Designing a minibinder against a Limosilactobacillus alpha/beta hydrolase

A tyrosine on a helix, with a second tyrosine beside it in the adjoining loop, is the landmark of this site on an alpha/beta hydrolase from Limosilactobacillus. Leucines, prolines and several charged residues lie nearby. The binder has 70 residues, with two helices joined by a loop.

Target sequence: MEKQITIKRDGLFLHSLIDIPDQDKFDLVILMHGFAADLGYTKNQILYDLTPALRQNGFGTLRFDFNGHGKSEGSLSEMTILNELADANAVLDFARQLKGVRNIYLLGHSQGSVIASLIAAYYPEVIAKLVLMSPAATLIDDARLGICQGSVYDPHHIPNTITVNQKTIGGFYFRIAQLLPLYELAKHYEGPVCLIHGTDDIIVNPSASLRYNDVYKNSILKLIPNCDHSYSNNVIRKQAINIVCDFLAN

Starting binder: SERRRRERRYMLKKLRILKEVLRKWLDKVKESDDIDDEDKADIIEDILKLIEHVEKQEKEVEKEMKEEEK

Computed backbone of the complex, before any changes:
């Protein structure tokens, strides 16, 4: 049964939902959402629909809102890859202290996949498997080009704030993203990785998943035809969820 | 056992390489002409926190290796 909790990071509270099976020992999946999104509060959102499927396969689930997102504290205008790593690290520390947890798996969607890949590289002996759904690794190239989801700015003179889809994003986000050595860091994770990406994703080009697959020592890549960035089609979303459950169970 | 010692030595090697990548990232931030000095200080502090986490894990592995050598 799903329970609301808060996880503290440097005086900032992260709103979280945890679901622990009625067993002495269980495996736990931590789910991480993307840029300007949330932990999944509504049916048909990929992280929302993943939790009952994972629960039916005997997994515990823990998902949270990153700082400045959903019901967590902070401001989206102050969010960066680095402080999202701090958020995810605090959530992992909480998960490692839970009674009965055996294996810990990470699952990310979009920017959450970038964060999950970096956390797994820091904790390779702790993270037993990694799932990256539509990983937004193109955020680095976009920051170097001065674009973000249709908004344009001068990448050599990044303003203090940039409006993206009517939301205020801090220039710090883009300054950090330009220099992120993502693949050099991420490749240090050598455990099993499942990469899932829709062929029709117009937000994040599937080449991001191809690049991850090229650098990982132990990965599989599942390209889903006619699938968009958010897995919005009901049948296709169920297909993606089945891929995740099969990978984690075996 | 000998297999466990090899695994811990490999883990230390990986942690030290990861720390080197993070330090190179720090250097790129320090050398950037596109980031003002106040922003550099904030970004550098955040990267140093990541290095601290890696250093903590490194020390834990070293401690475990010393205890097995008794």
């Amino acid at each position: 049964m799903e329970k609301q909790i808060t996880i503290k990071r440097d005086g900032l509270f992260l709103h979280s939902l945890i679901d622990i099976p009625d067993q002495d020992k269980f495996d736990l999946v931590i789910l991480m959402h993307g840029f300007a999104a949330d932990l999944g509060y509504t049916k048909n959102q990929i992280l929302y629909d993943l939790t009952p499927a994972l629960r039916q396969n005997g997994f515990g689930t823990l998902r949270f809102d990153f700082n400045g997102h959903g019901k967590s504290e902070g401001s989206l205008s102050e969010m960066t890859i680095l402080n999202e790593l701090a958020d995810a690290n605090a959530v992992l520390d909480f998960a490692r202290q839970l009674k009965g947890v055996r294996n810990i798996y990470l699952l990310g969607h979009s920017q959450g996949s970038v964060i999950a890949s970096l956390i797994a590289a820091y904790y390779p002996e702790v993270i037993a498997k990694l799932v990256l759904m539509s990983p937004a690794a193109t955020l680095i190239d976009d920051a170097r080009l001065g674009i973000c989801q249709g908004s344009v700015y001068d990448p050599h003179h990044i303003p203090n704030t940039i409006t993206v889809n009517q939301k205020t994003i801090g220039g710090f986000y883009f300054r950090i993203a330009q220099l992120l050595p993502l693949y050099e860091l991420a490749k240090h994770y050598e455990g099993p990785v499942c990469l899932i990406h829709g062929t029709d994703d117009i937000i994040v080009n599937p080449s991001a998943s191809l690049r991850y697959n090229d650098v990982y020592k132990n990965s599989i890549l599942k390209l889903i035809p006619n699938c968009d960035h958010s897995y919005s089609n009901n049948v296709i979303r169920k297909q993606a969820i089945n891929i995740v459950c099969d990978f984690l169970a075996n | 056992s000998e297999r466990r010692r090899r695994e811990r030595r490999y883990m230390l090697k990986k942690l030290r390489i990861l720390k080197e990548v993070l330090r190179k990232w720090l250097d790129k931030v320090k050398e950037s002409d596109d980031i003002d000095d106040e922003d550099k200080a904030d970004i550098i502090e955040d990267i140093l926190k990541l290095i601290e986490h890696v250093e903590k894990q490194e020390k834990e592995v070293e401690k475990e290796m010393k205890e097995e050598e008794k």

All structures and binding changes here come from a model's predictions, and none is measured. Each variant is made from the running best and compared with it. The starting design is the first running best, although the model cannot place it on the target with confidence.

1. What happens on swapping Leu22 to Met in the binder's first helix?

Result: The swap is predicted to be harmless, with no real gain, and the starting design stays. Methionine, a flexible hydrophobic residue, lies against target Tyr122. The leucine has no reliable placement to compare it with.

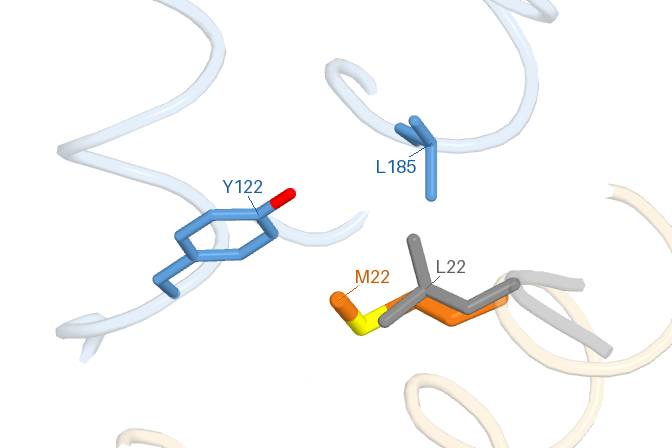
Leu22 to Met near target Tyr122 and Leu185, with the old side chain gray, the new one orange and target residues blue. Here and below, any dashes link polar atoms that lie close in one sampled model; only those that persist from model to model count as bonds in the text.

2. How does Trp25 to Leu, in the same helix, fare?

Result: It ranks worse and is dropped. Neither design docks convincingly, so contacts cannot explain the difference. Leucine offers less surface than tryptophan and lacks its hydrogen-bonding ring NH, and either loss might matter.

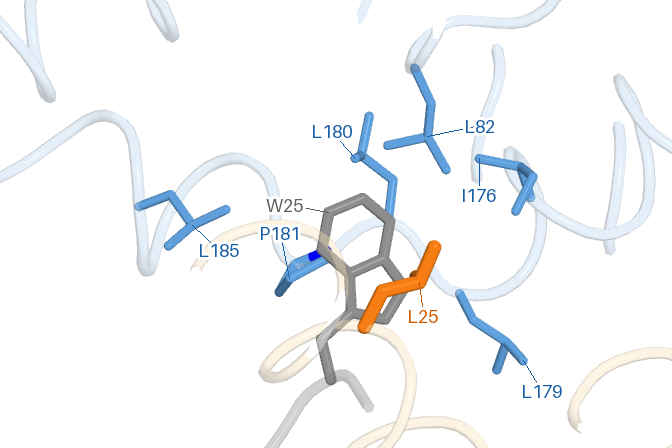
Trp25 to Leu with target Leu82, Ile176, Leu179, Leu180, Pro181 and Leu185.

3. What is the joint effect of Tyr10 to Gly, Met11 to Glu and Lys14 to Gln in the first helix?

Result: The set is predicted to impair binding and is discarded. The placement remains uncertain. Glycine tends to loosen helices, and the other swaps make this stretch more negative, but no single change can be blamed.

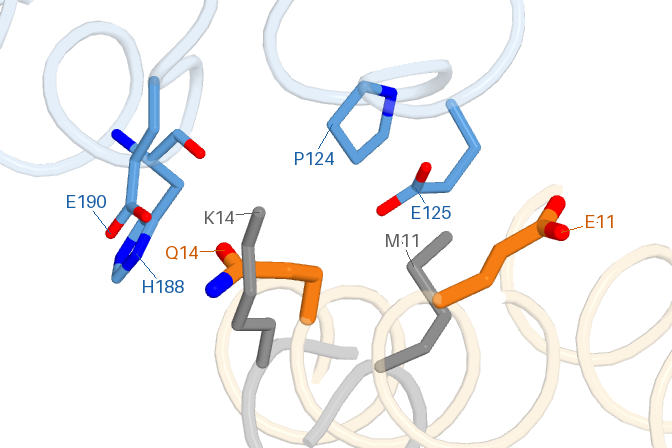
Lys14 to Gln and Met11 to Glu with target Pro124, Glu125, His188 and Glu190.

4. What does Glu7 to Lys do near the start of the first helix?

Result: The variant ranks better and becomes the running best. The binder now settles on the target, yet Lys7 makes no consistent contact with it. Reversing the charge may suit the acidic target Glu125 from a distance, though the contacts do not establish this.

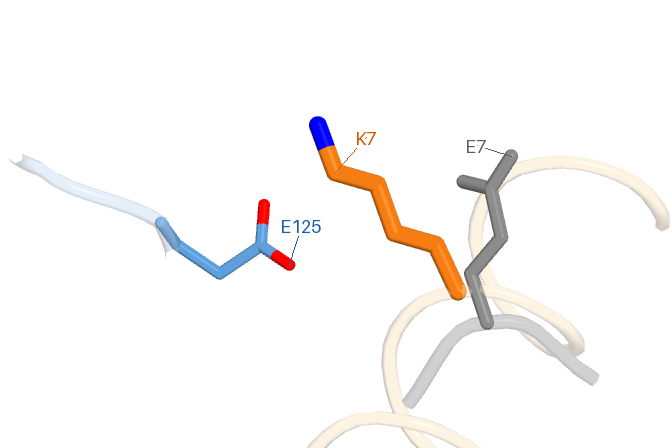
Glu7 to Lys with target Glu125.

5. What follows from Leu18 to Glu, midway along the first helix?

Result: The variant is predicted to bind far more weakly and is rejected. Leu18 rests against target Tyr122, and with glutamate the model loses confidence in the whole arrangement. A likely reason is the cost of taking a charged group out of water and pressing it against an aromatic ring.

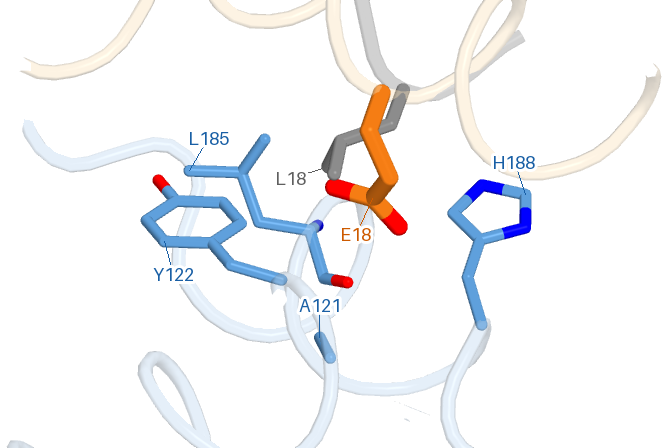
Leu18 to Glu with target Ala121, Tyr122, Leu185 and His188.

6. How do Lys7 to Phe in the first helix, Asp34 to Ser in the loop and Asp46 to Thr in the second helix fare together?

Result: They rank worse and are not kept. Beforehand, Asp34 touches and hydrogen-bonds to target His156, Asp46 lies against target Leu82, and Lys7 has no lasting partner. Afterwards the binder has no dependable placement. Any of the swaps could be responsible.

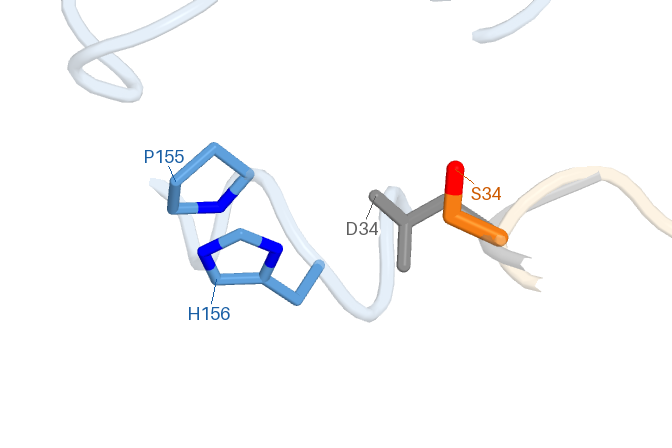
Asp34 to Ser with target Pro155 and His156, the variant overlaid on the earlier design's pose.

7. What comes of His53 to Ile in the second helix?

Result: The variant is predicted to bind far more tightly and takes over as the running best. His53 touches and hydrogen-bonds to target Tyr123. Isoleucine gives up that bond and packs against both Tyr123 and target Asn89, suggesting that a nonpolar fit is worth more here.

The surrounding contacts also shift. Binder Leu50 meets target Leu85, and binder Glu60 forms a salt bridge with target Arg96. Binder Gln57 trades its hydrogen bond to the Tyr122 backbone for contact with Tyr123, while binder Leu22 leaves Tyr122.

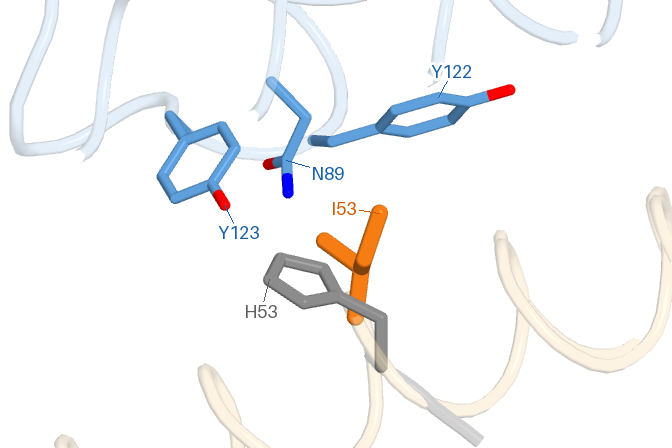
His53 to Ile with target Asn89, Tyr122 and Tyr123.

8. Does Asp39 to Glu, early in the second helix, make a difference?

Result: It is predicted to be helpful and is carried forward. Both acids lie against target Phe172 and form a salt bridge with target Arg175. Binder Asp42 and Ile43 lose touch with Phe172, and the Glu60 salt bridge disappears, so the contacts do not account for the gain. Glutamate's longer reach or greater preference for helices may contribute.

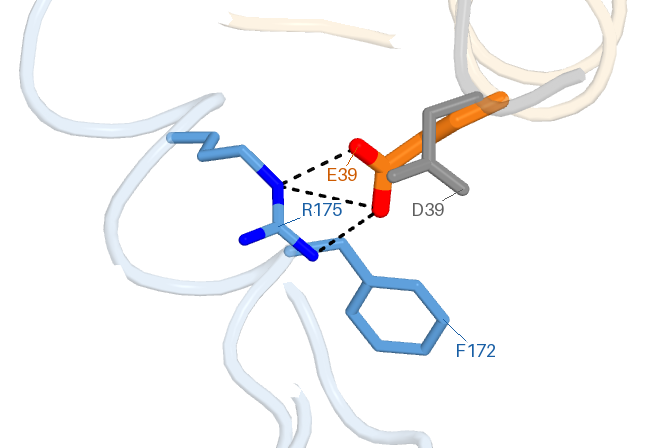
Asp39 to Glu with target Phe172 and Arg175.

9. What is the effect of Met11 to Arg in the first helix?

Result: The swap ranks worse, so Met11 stays. Methionine covers target Pro124 and Glu125. Arginine keeps touching Glu125 and adds a salt bridge to it, but leaves the proline. Binder Gln57 also regains its bond to the Tyr122 backbone. Nonpolar contact with the proline seems to outweigh these polar gains.

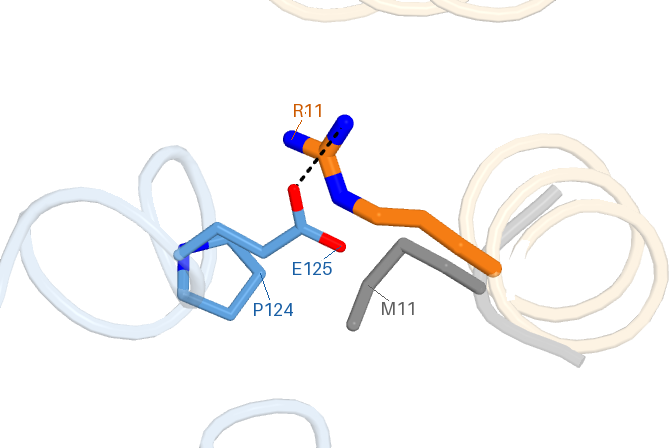
Met11 to Arg with target Pro124 and Glu125.

10. How does the binder's loop respond to Ile35 to Leu?

Result: The change is predicted to be harmful and is set aside. Both side chains lean on target Arg175, leaving the outcome unexplained by contacts. Isoleucine branches closer to the backbone, which may help shape the loop.

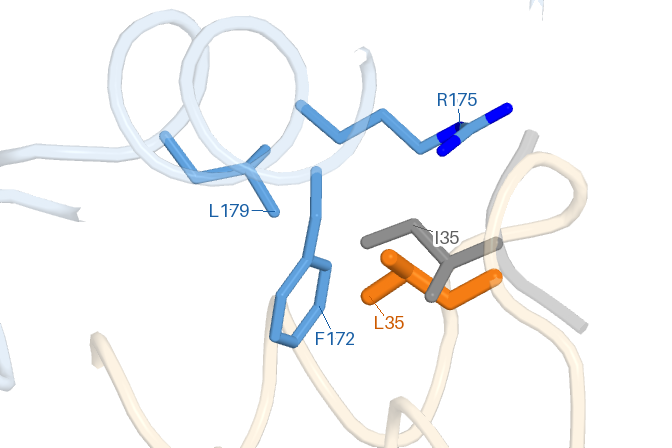
Ile35 to Leu with target Phe172, Arg175 and Leu179.

11. What happens with Tyr10 to His in the first helix, Asp34 to Asn in the loop and Asp46 to Ala in the second helix?

Result: This variant ranks far worse and is discarded. Tyr10 packs against target Glu190 and hydrogen-bonds to it and to target Lys217, whereas histidine keeps only the bond to Glu190. Asp34 grazes target His156 and Arg175, and asparagine brushes these plus Pro155 and Gln178. Ala46 still touches target Leu82, as the aspartate does. The lost tyrosine contacts are a plausible cause, but the swaps are not tested separately.

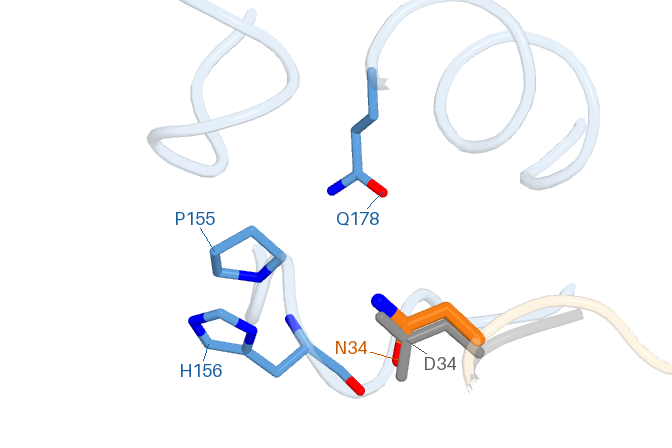
Asp34 to Asn with target Pro155, His156 and Gln178.

12. What does Leu50 to Val do in the second helix?

Result: It ranks about the same, and the running best keeps Leu50. Leucine spans target Leu85 and Tyr122, while the shorter valine reaches only Tyr122. Binder Val54 now meets that tyrosine too, perhaps making up the difference.

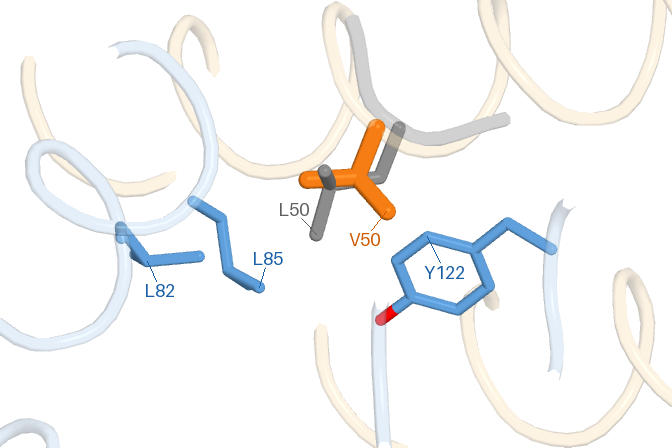
Leu50 to Val with target Leu82, Leu85 and Tyr122.

13. What about Leu18 to Arg in the first helix?

Result: The swap is predicted to impair binding severely and is rejected. Leu18 by now nestles among target Tyr122, Leu185 and His188, and with arginine the model can no longer place the binder reliably. Since glutamate also fares badly here, the position appears to need a nonpolar side chain rather than a charge of either sign.

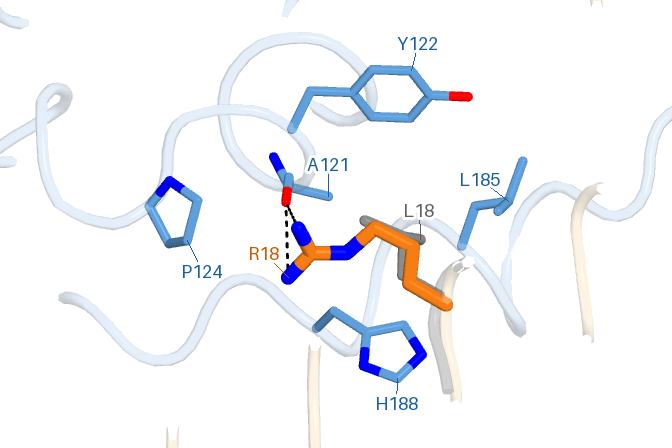
Leu18 to Arg with target Ala121, Tyr122, Pro124, Leu185 and His188.

14. What is the combined effect of Leu22 to Asn in the first helix, Asp34 to Leu in the loop and Ile43 to Val in the second helix?

Result: The variant is predicted to bind more tightly and becomes the running best. Leu22 touches target Leu185, whereas Asn22 lies against target Tyr122 and hydrogen-bonds to it. Leu34 replaces the aspartate's glancing contacts by packing on target Gln178. Val43 keeps the contacts with target Leu82 and Ile176 and adds Phe172.

Elsewhere, binder Ile35 gains target Leu179, Val54 meets Tyr122, and Gln57 bonds to the Tyr122 backbone. Binder Leu18, Val21 and Trp25 lose packing on target Leu185, Pro181 and Leu179, respectively. Closer engagement of Tyr122 may help, but the credit belongs to the set.

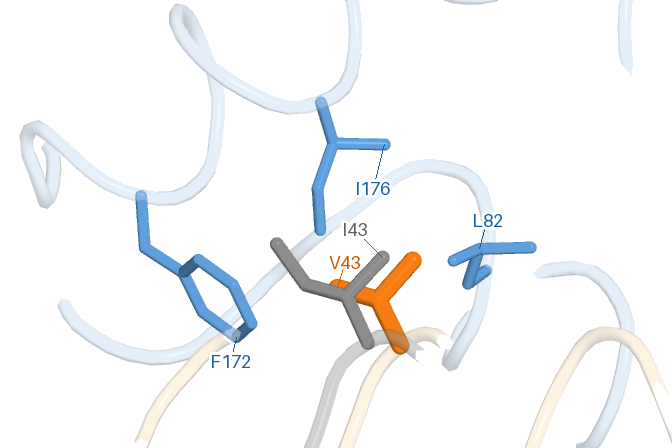
Ile43 to Val with target Leu82, Phe172 and Ile176.

15. How does Leu34 to Asn in the loop compare?

Result: Predicted binding is essentially unchanged, and Leu34 stays. Asparagine replaces the packing on target Gln178 with a hydrogen bond, touches target Arg175 and bonds to it through the backbone. Binder Ile35 loses target Leu179. The trade appears even, which also suggests that Asn34 alone does not explain the loss in variant 11.

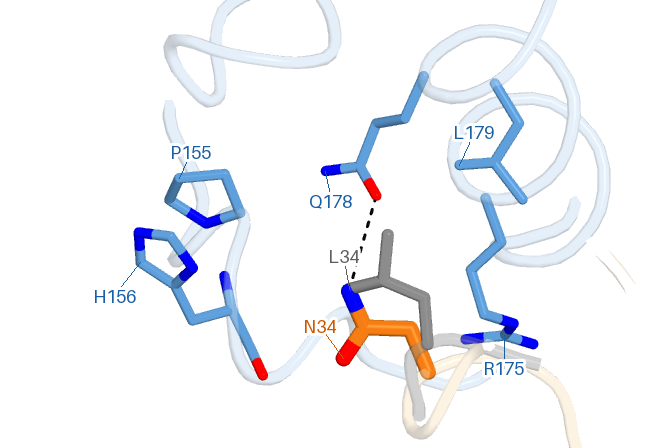
Leu34 to Asn with target Pro155, His156, Arg175, Gln178 and Leu179.

The best design overall is variant 14, carrying Lys7, Asn22, Leu34, Glu39, Val43 and Ile53. It ranks far better than the start, and its interface is predicted with confidence.

Final binder: SERRRRKRRYMLKKLRILKEVNRKWLDKVKESDLIDDEEKADVIEDILKLIEIVEKQEKEVEKEMKEEEK

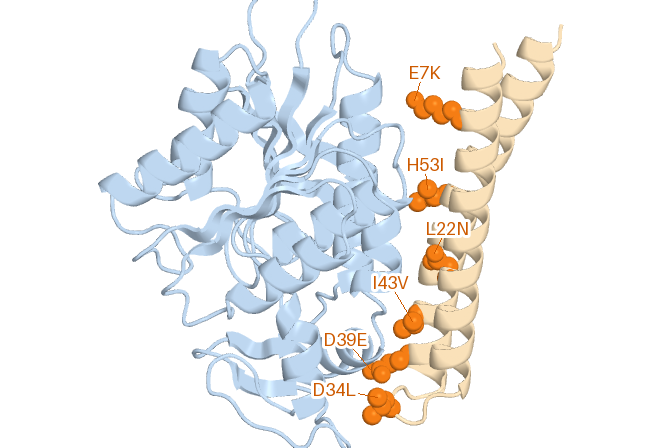
The final complex, with the target pale blue, the binder pale orange and side chains that differ from the start as orange spheres.

What does this target want from a binder? The predictions favor largely nonpolar cover for its paired tyrosines. Binder Leu18, Leu50 and Val54 surround target Tyr122, while Asn22 hydrogen-bonds to it and Gln57 to its backbone. Target Tyr123 is better served by isoleucine than histidine at binder position 53.

The modelled interface continues over a hydrophobic patch. Binder Trp25 covers target Leu82, Leu180, Pro181 and Leu185 and bonds to the Leu179 backbone, with binder Val21 and Val43 packing nearby. At the edges, the favored design sets Glu39 against target Arg175, Tyr10 and Lys14 against target Glu190, and Met11 over target Pro124. Lysine is preferred to glutamate at position 7.

The predictions leave room for leucine or valine at binder position 50, and leucine or asparagine at 34. They argue against leucine in place of Trp25 or Ile35, against trading Met11 for an arginine salt bridge, and most strongly against a charge at position 18.